Designing a small protein binder for a Nocardioides flavin reductase

The chemical problem at this site on Nocardioides flavin reductase is its mixed character. Arginines and lysines border a surface where nonpolar side chains lie beside exposed backbone, so a binder has to accommodate charge, packing and hydrogen bonding together. The structures and binding effects described here all came from computation, with nothing measured.

The target sequence was MYAARRFRDVLGRFASGVTVVTAISSDEPVGLTCQSFSSVSLDPPLVLFVPAKTSRAWPLIQRSGRFCVNLLAADQADVSNTMASRGTDKFADVKWTPAPQTGSPMLEGALAHLDCAIHAVHEAGDHYVVIGRVLDLVTDDDGDDDLEPLLFYRGKYRTTDQP

The starting 84-residue binder was MKELAQKLYKIALASKNPKEFFNKMMEAVKKGEVDFFDVDYLFLSDGFFDHEPPGIYLSPETFKGILEKNDFKDLIEFLKKLAQ

Folding the sequences together gives this model.
Amino acid sequence: MYAARRFRDVLGRFASGVTVVTAISSDEPVGLTCQSFSSVSLDPPLVLFVPAKTSRAWPLIQRSGRFCVNLLAADQADVSNTMASRGTDKFADVKWTPAPQTGSPMLEGALAHLDCAIHAVHEAGDHYVVIGRVLDLVTDDDGDDDLEPLLFYRGKYRTTDQP
Amino acid sequence: MKELAQKLYKIALASKNPKEFFNKMMEAVKKGEVDFFDVDYLFLSDGFFDHEPPGIYLSPETFKGILEKNDFKDLIEFLKKLAQ
Repeated sequence: MYAARRFRDVLGRFASGVTVVTAISSDEPVGLTCQSFSSVSLDPPLVLFVPAKTSRAWPLIQRSGRFCVNLLAADQADVSNTMASRGTDKFADVKWTPAPQTGSPMLEGALAHLDCAIHAVHEAGDHYVVIGRVLDLVTDDDGDDDLEPLLFYRGKYRTTDQP
Repeated sequence: MKELAQKLYKIALASKNPKEFFNKMMEAVKKGEVDFFDVDYLFLSDGFFDHEPPGIYLSPETFKGILEKNDFKDLIEFLKKLAQ
């Protein structure tokens, strides 16, 4: 059996992007930082993220029934830290606009936004696997090809410019 | 992890802000009194941080960066509940 320390150390070798999953719940923006994101299906268009059962943000997102996945850019580590915090007003210094179908926050400066409805929620030990149906995809197609992703590897934020 | 929470709570009560708490906690880590992997796990698994999933860990640098985004009152209340 794998000890939790060993498990987390080994899995930290799997580099990922970083996302912030946002929603509007009871007229207030909510969000959490999530690296556990993946595409799931092309038809229908499905994605997933994996919130902890202890997440403070997830119950609020679940009540709304909808969310936006924000793929973070390299200069957004501070946004990632803010959304991972327990702060009382995480959106005070974060600019956003409403997503086309759900109104969920699209964070300014992100690489892309996936506007989603909750499709399914599965229990998986101490987490949920949340399947989202993608209702719309938003990018800045007018020349933001030079934006680089925010990455996470072995407990640290990384960029594509790092050795 | 009640014993870990009690140790961290004492450190928090002796601290003025998240930065001071982090520094004192890391001194305890260097002395072998506290294991940073256990602290990181506590904050992630008990939901003080919303940085998913559980198969990751936070470096001390990343942990500090997130911790400093929090009101110190919230940190104290979190640790108080776990220490009881």

The binder laid a long loop across the site, flanked by its third and fourth helices. Each candidate was made from the best design so far, the template, and compared with it.

The first candidate, S45D, changed a serine in the third helix whose backbone hydrogen-bonded to target Thr54. Predicted affinity turned out about the same. The aspartate only grazed Thr54, and binder Asp50 lost its hydrogen bond to target Ser55, apparently at little cost.

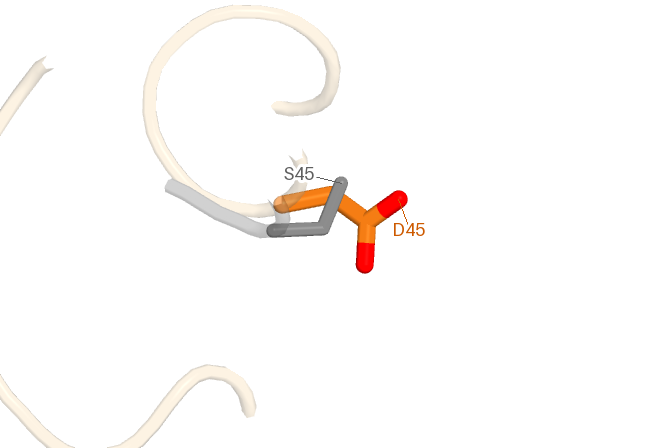
S45D, with the old side chain gray and the new one orange; target residues, blue in these close-ups, are too distant to appear here. Dashes in these pictures mark polar contacts in a single prediction; only those that persist from model to model count as bonds in the text.

D35H+F37P replaced two binder residues that met target Arg5, Asp35 through a salt bridge and Phe37 through packing. Honestly, the modelled mutant looked like a large step backward. It had no reliable docked position. Removing the charge or putting proline into a helix could each have done harm, and their effects could not be separated.

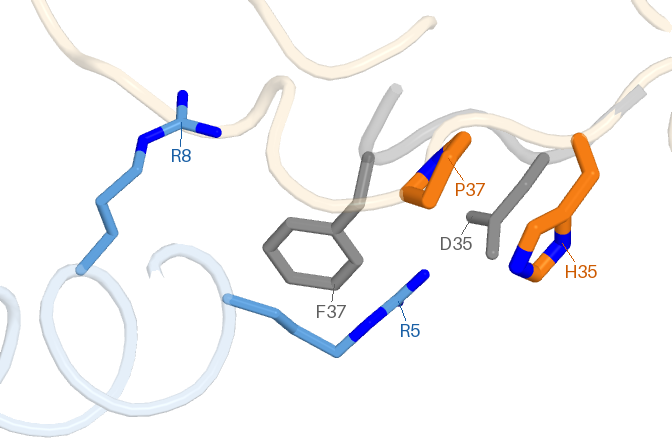
D35H+F37P laid onto the template's pose, with target Arg5 and Arg8.

F49Y added a hydroxyl to a loop phenylalanine that just brushed target Ala84. Predicted binding afterward was essentially unchanged. Tyrosine made the same marginal contact, suggesting that the hydroxyl had little to offer the interface.

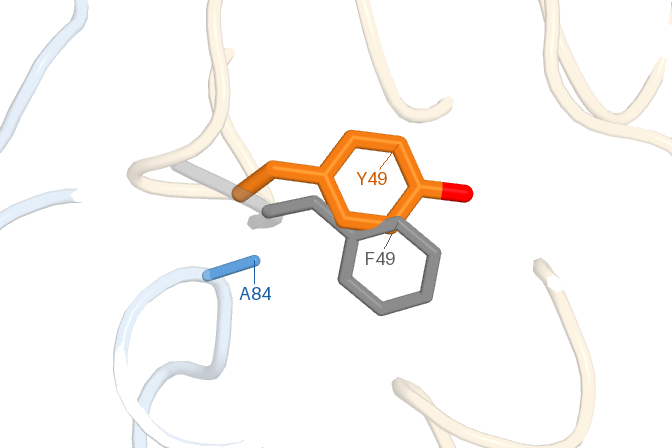
F49Y beside target Ala84.

T62E altered a threonine in the fourth helix that hydrogen-bonded to the backbone of target Gly155 and packed against Tyr157. Engineered into the template, it preserved computed binding. Glutamate formed a salt bridge with target Lys156 and bonded to the Tyr157 backbone, but gave up the Gly155 bond, probably an even trade.

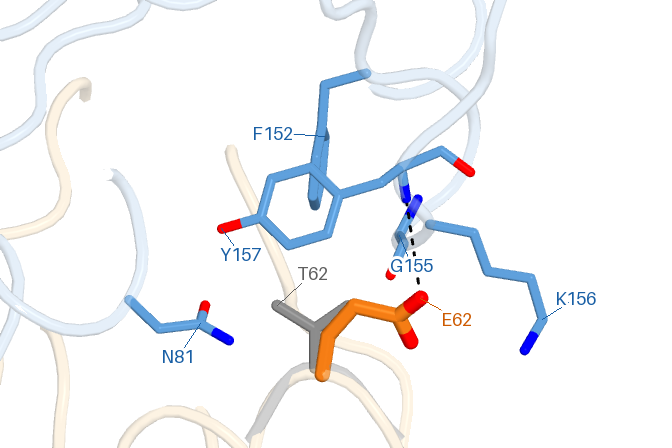
T62E with target Gly155, Lys156 and Tyr157.

D50E lengthened a loop aspartate that lay against target Leu32 and Ala84, paired with the backbone of Thr33 and Ala84, and hydrogen-bonded to Ser55. Affinity was predicted to stay level. Glutamate kept those interactions and also reached the backbone of target Arg56 and Ala57. The extra flexibility of a longer side chain may have offset the gain.

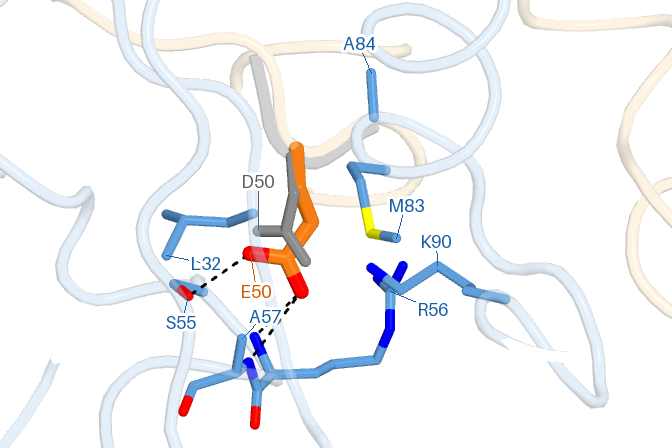
D50E among target Leu32, Ser55, Arg56, Ala57 and Ala84.

E52I replaced a well-connected loop glutamate, which packed against target Leu32, Cys34, Pro51 and Ala52 and hydrogen-bonded to His127 and the backbone of Thr33, Gln35 and Ala52. In the model, the mutant looked like a wash. Isoleucine retained only the packing with Leu32 and Pro51. Perhaps the glutamate's bonds had barely repaid the cost of taking its charge out of water.

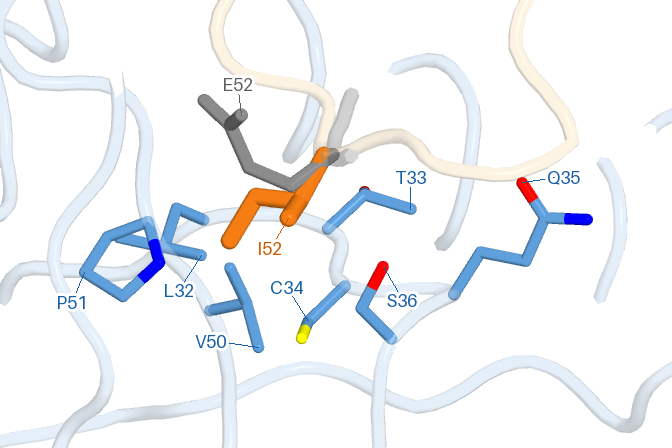
E52I with target Leu32, Cys34, Gln35 and Pro51.

D46N neutralized an aspartate in the third helix, at the fringe of target Thr54 and Arg86. Expected binding after this substitution was much as before. Asparagine merely skimmed Thr54, so the charge here probably contributed little.

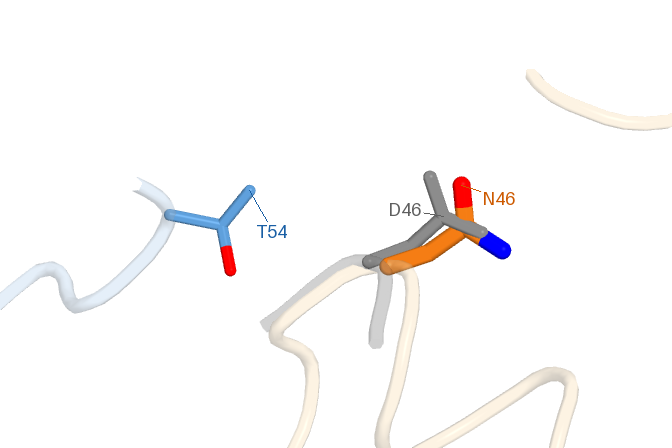
D46N near target Thr54.

Y57S removed a loop tyrosine that rested on target Arg8, Asp9, Arg154 and Gly155 and hydrogen-bonded to the Arg154 backbone. Introduced into the template, it left predicted binding intact. Serine made only glancing contacts, and the structure did not explain why losing the ring cost so little.

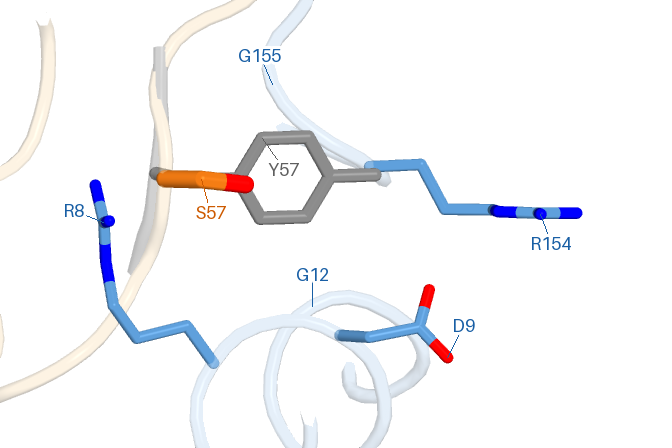
Y57S with target Arg8, Asp9, Arg154 and Gly155.

F49L+E52Q changed both the phenylalanine beside target Ala84 and the glutamate that reached Leu32 and His127. Computed affinity turned out lower. Leu49 remained marginal, while Gln52 kept the bonds to the target backbone but lost Leu32 and His127, and binder Pro53 came away from target Gln35. The loop may have seated less well, though neither substitution could be blamed individually.

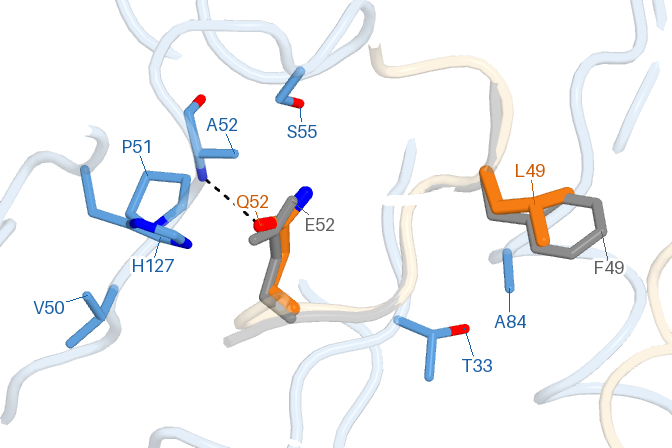
E52Q+F49L with target Thr33, Pro51, Ala52, Ala84 and His127.

D74E extended an aspartate in the fifth helix that scarcely reached target Arg86. The prediction showed no real difference. Glutamate packed against Arg86 and formed a salt bridge with target Arg56, but such peripheral ion pairs compete with water and often yield little.

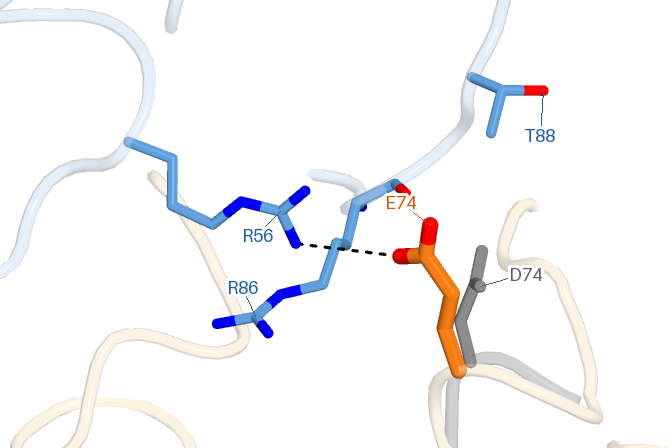
D74E with target Arg56 and Arg86.

F48L+F49S removed adjacent loop rings, Phe48 lying against target Arg86 and Phe49 grazing Ala84. Modelled binding after the pair held steady. Leu48 largely withdrew from Arg86, while Ser49 settled against Ala84. Small gains elsewhere, including a hydrogen bond from binder Lys69 to target Thr82, may have compensated.

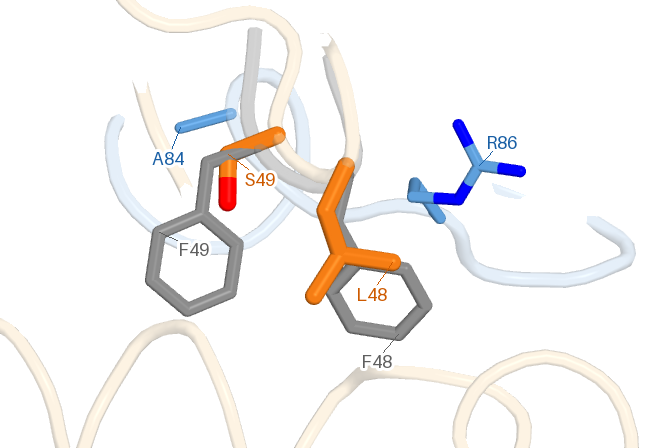
F48L+F49S with target Ala84 and Arg86.

H51F replaced a loop histidine that sat against target Thr33, Ala84 and Phe152. Built into the template, the substitution tightened predicted binding. Phenylalanine kept those neighbors and added target Gln35 and Tyr157. A nonpolar ring probably suited this partly aromatic pocket better than an imidazole with no hydrogen-bonding partner on the target. This candidate became the template.

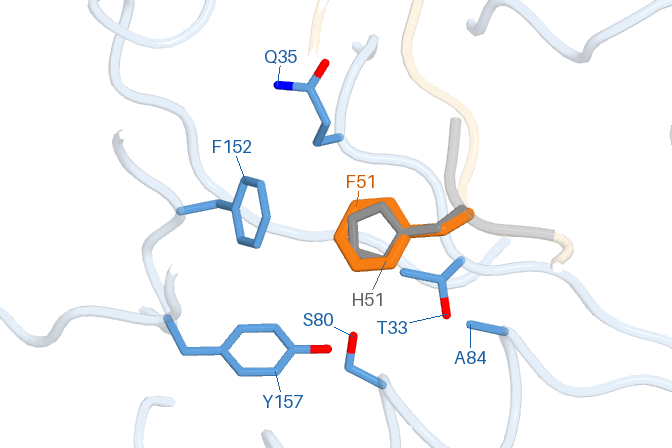
H51F among target Thr33, Gln35, Ala84, Phe152 and Tyr157.

F49S, now on its own, again removed the ring at the edge of target Ala84. Predicted affinity turned out far lower. Serine touched Ala84 just as lightly, so the contacts offered no explanation. The ring might support the binder's own loop, but Ser49 had been tolerated alongside Leu48 and His51, so any such role seemed to depend on its neighbors.

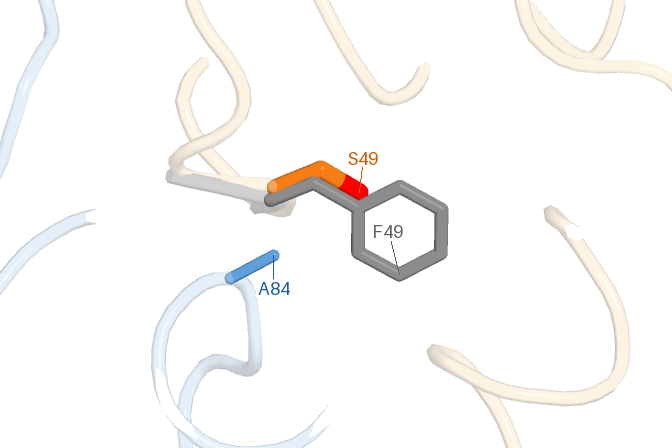
F49S beside target Ala84.

D35E added a methylene to the aspartate that formed a salt bridge with target Arg5. Frankly, the computed result looked like a major setback. No dependable pose emerged, although the charge was conserved. Together with D35H+F37P, this suggested that aspartate's particular geometry mattered, whether for meeting Arg5 or for shaping the start of the third helix.

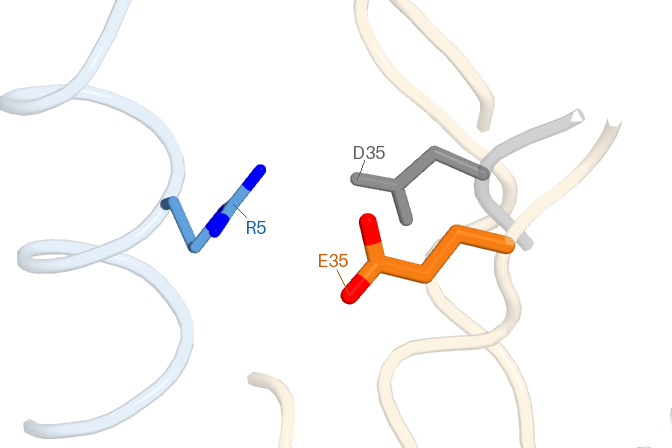
D35E with target Arg5.

I56S shrank a loop isoleucine that packed against target Gln35 and Phe152 and hydrogen-bonded through its backbone to Arg8. Binding after the change was predicted to improve. Serine kept only the Arg8 bond, and binder Tyr57 lost its bond to target Arg154. The contacts did not account for the gain, though a smaller residue may have eased crowding near Phe152, which binder Phe51 also touched. Ser56 joined Phe51 in the template.

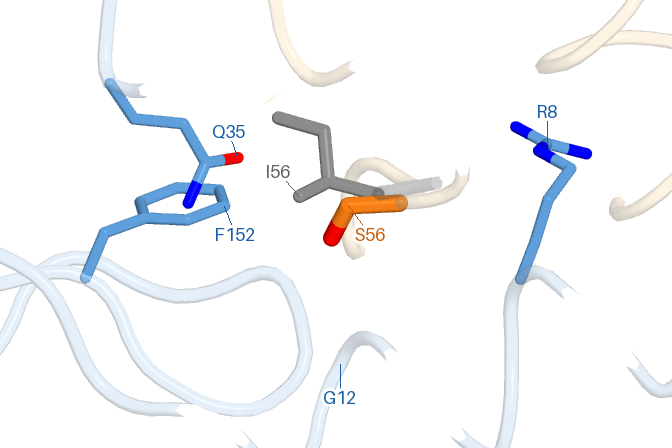
I56S with target Arg8, Gln35 and Phe152.

E61Q neutralized a glutamate in the fourth helix that lay just within reach of target Lys156. Placed in the template, it maintained expected binding. Glutamine made no persistent target contact, consistent with a position largely facing solvent.

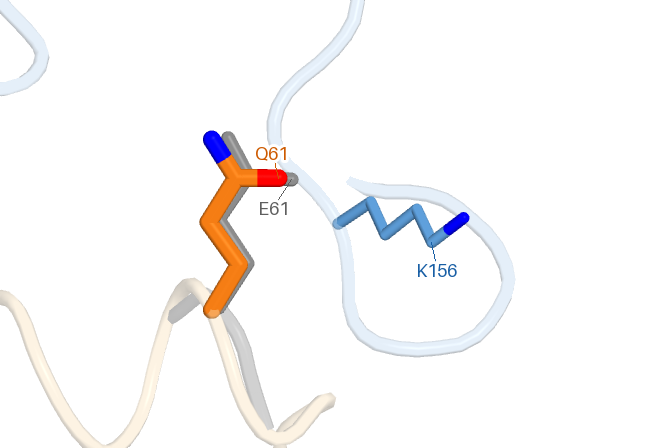
E61Q near target Lys156.

E52S+N70S shortened two loop residues. In this template Glu52 lay against target Leu32, Cys34, Pro51 and Ala52 and hydrogen-bonded to Thr33, Ser36 and Ala52, while Asn70 touched Ser85 and Arg86 and bonded to the Arg86 backbone. Modelled affinity turned out higher. Ser52 paired its backbone with target Thr33, Gln35 and Ser36, and its hydroxyl reached the backbone of Val50 and Ala52. Ser70 kept the Arg86 bond but left Ser85. Elsewhere, binder Tyr57 regained its bond to target Arg154, Asp50 lost a salt bridge with target Lys90, and Phe51 lost target Tyr157. A small, uncharged residue at 52 plausibly let the two backbones fit more closely, but neither substitution was tested alone. Both were carried forward.

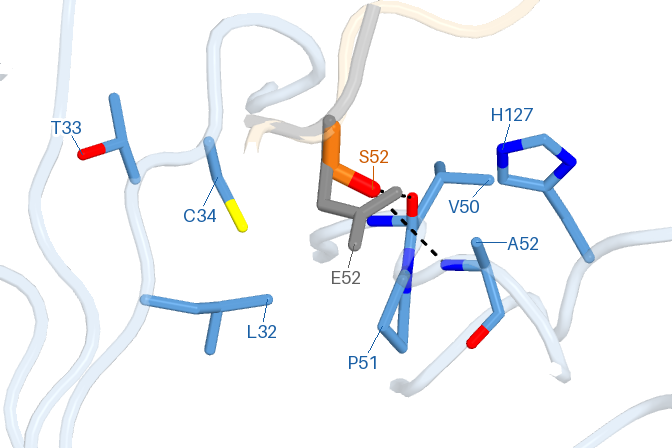
E52S with target Thr33, Cys34, Val50, Pro51 and Ala52.

The best design overall thus carried H51F+E52S+I56S+N70S. It had a confidently modelled interface and was predicted to bind far better than the starting design.

Its sequence was MKELAQKLYKIALASKNPKEFFNKMMEAVKKGEVDFFDVDYLFLSDGFFDFSPPGSYLSPETFKGILEKSDFKDLIEFLKKLAQ

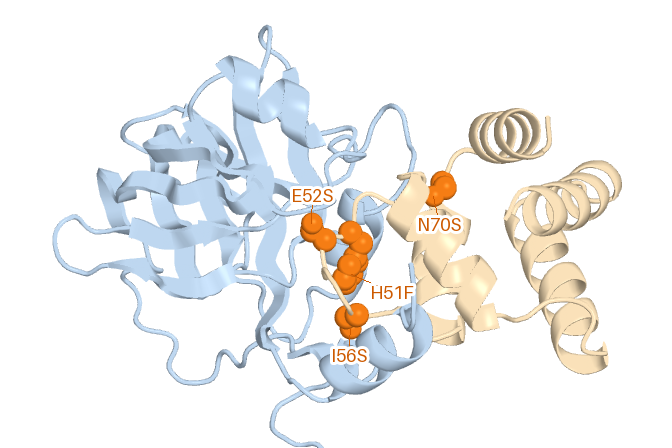
The final complex, with the target pale blue, the binder pale orange and the substituted side chains as orange spheres.

For this target, the predictions favored a loop that follows the exposed backbone from Thr33 to Ser36, with an acidic residue at binder position 50, a nonpolar ring at 51 against target Ala84 and Phe152, and a small polar residue at 56. Serines at 52 and 70 were favored as a pair. Around that core, binder Asp35 and Asp40 met target Arg5 and Arg8, Ser59 and Thr62 held the backbone of target Gly155, and Ile66 and Lys69 covered the target helix from Asp78 to Ala84, although of these only positions 35 and 62 were varied.

The predictions argued for keeping Asp35, which even glutamate could not replace, and a ring at 49 once Phe51 was present. They disfavored D35H+F37P and F49L+E52Q, and offered no reward for extra salt bridges at the rim. More contacts did not reliably mean better predicted binding, and the fit of the central loop appeared to count for more.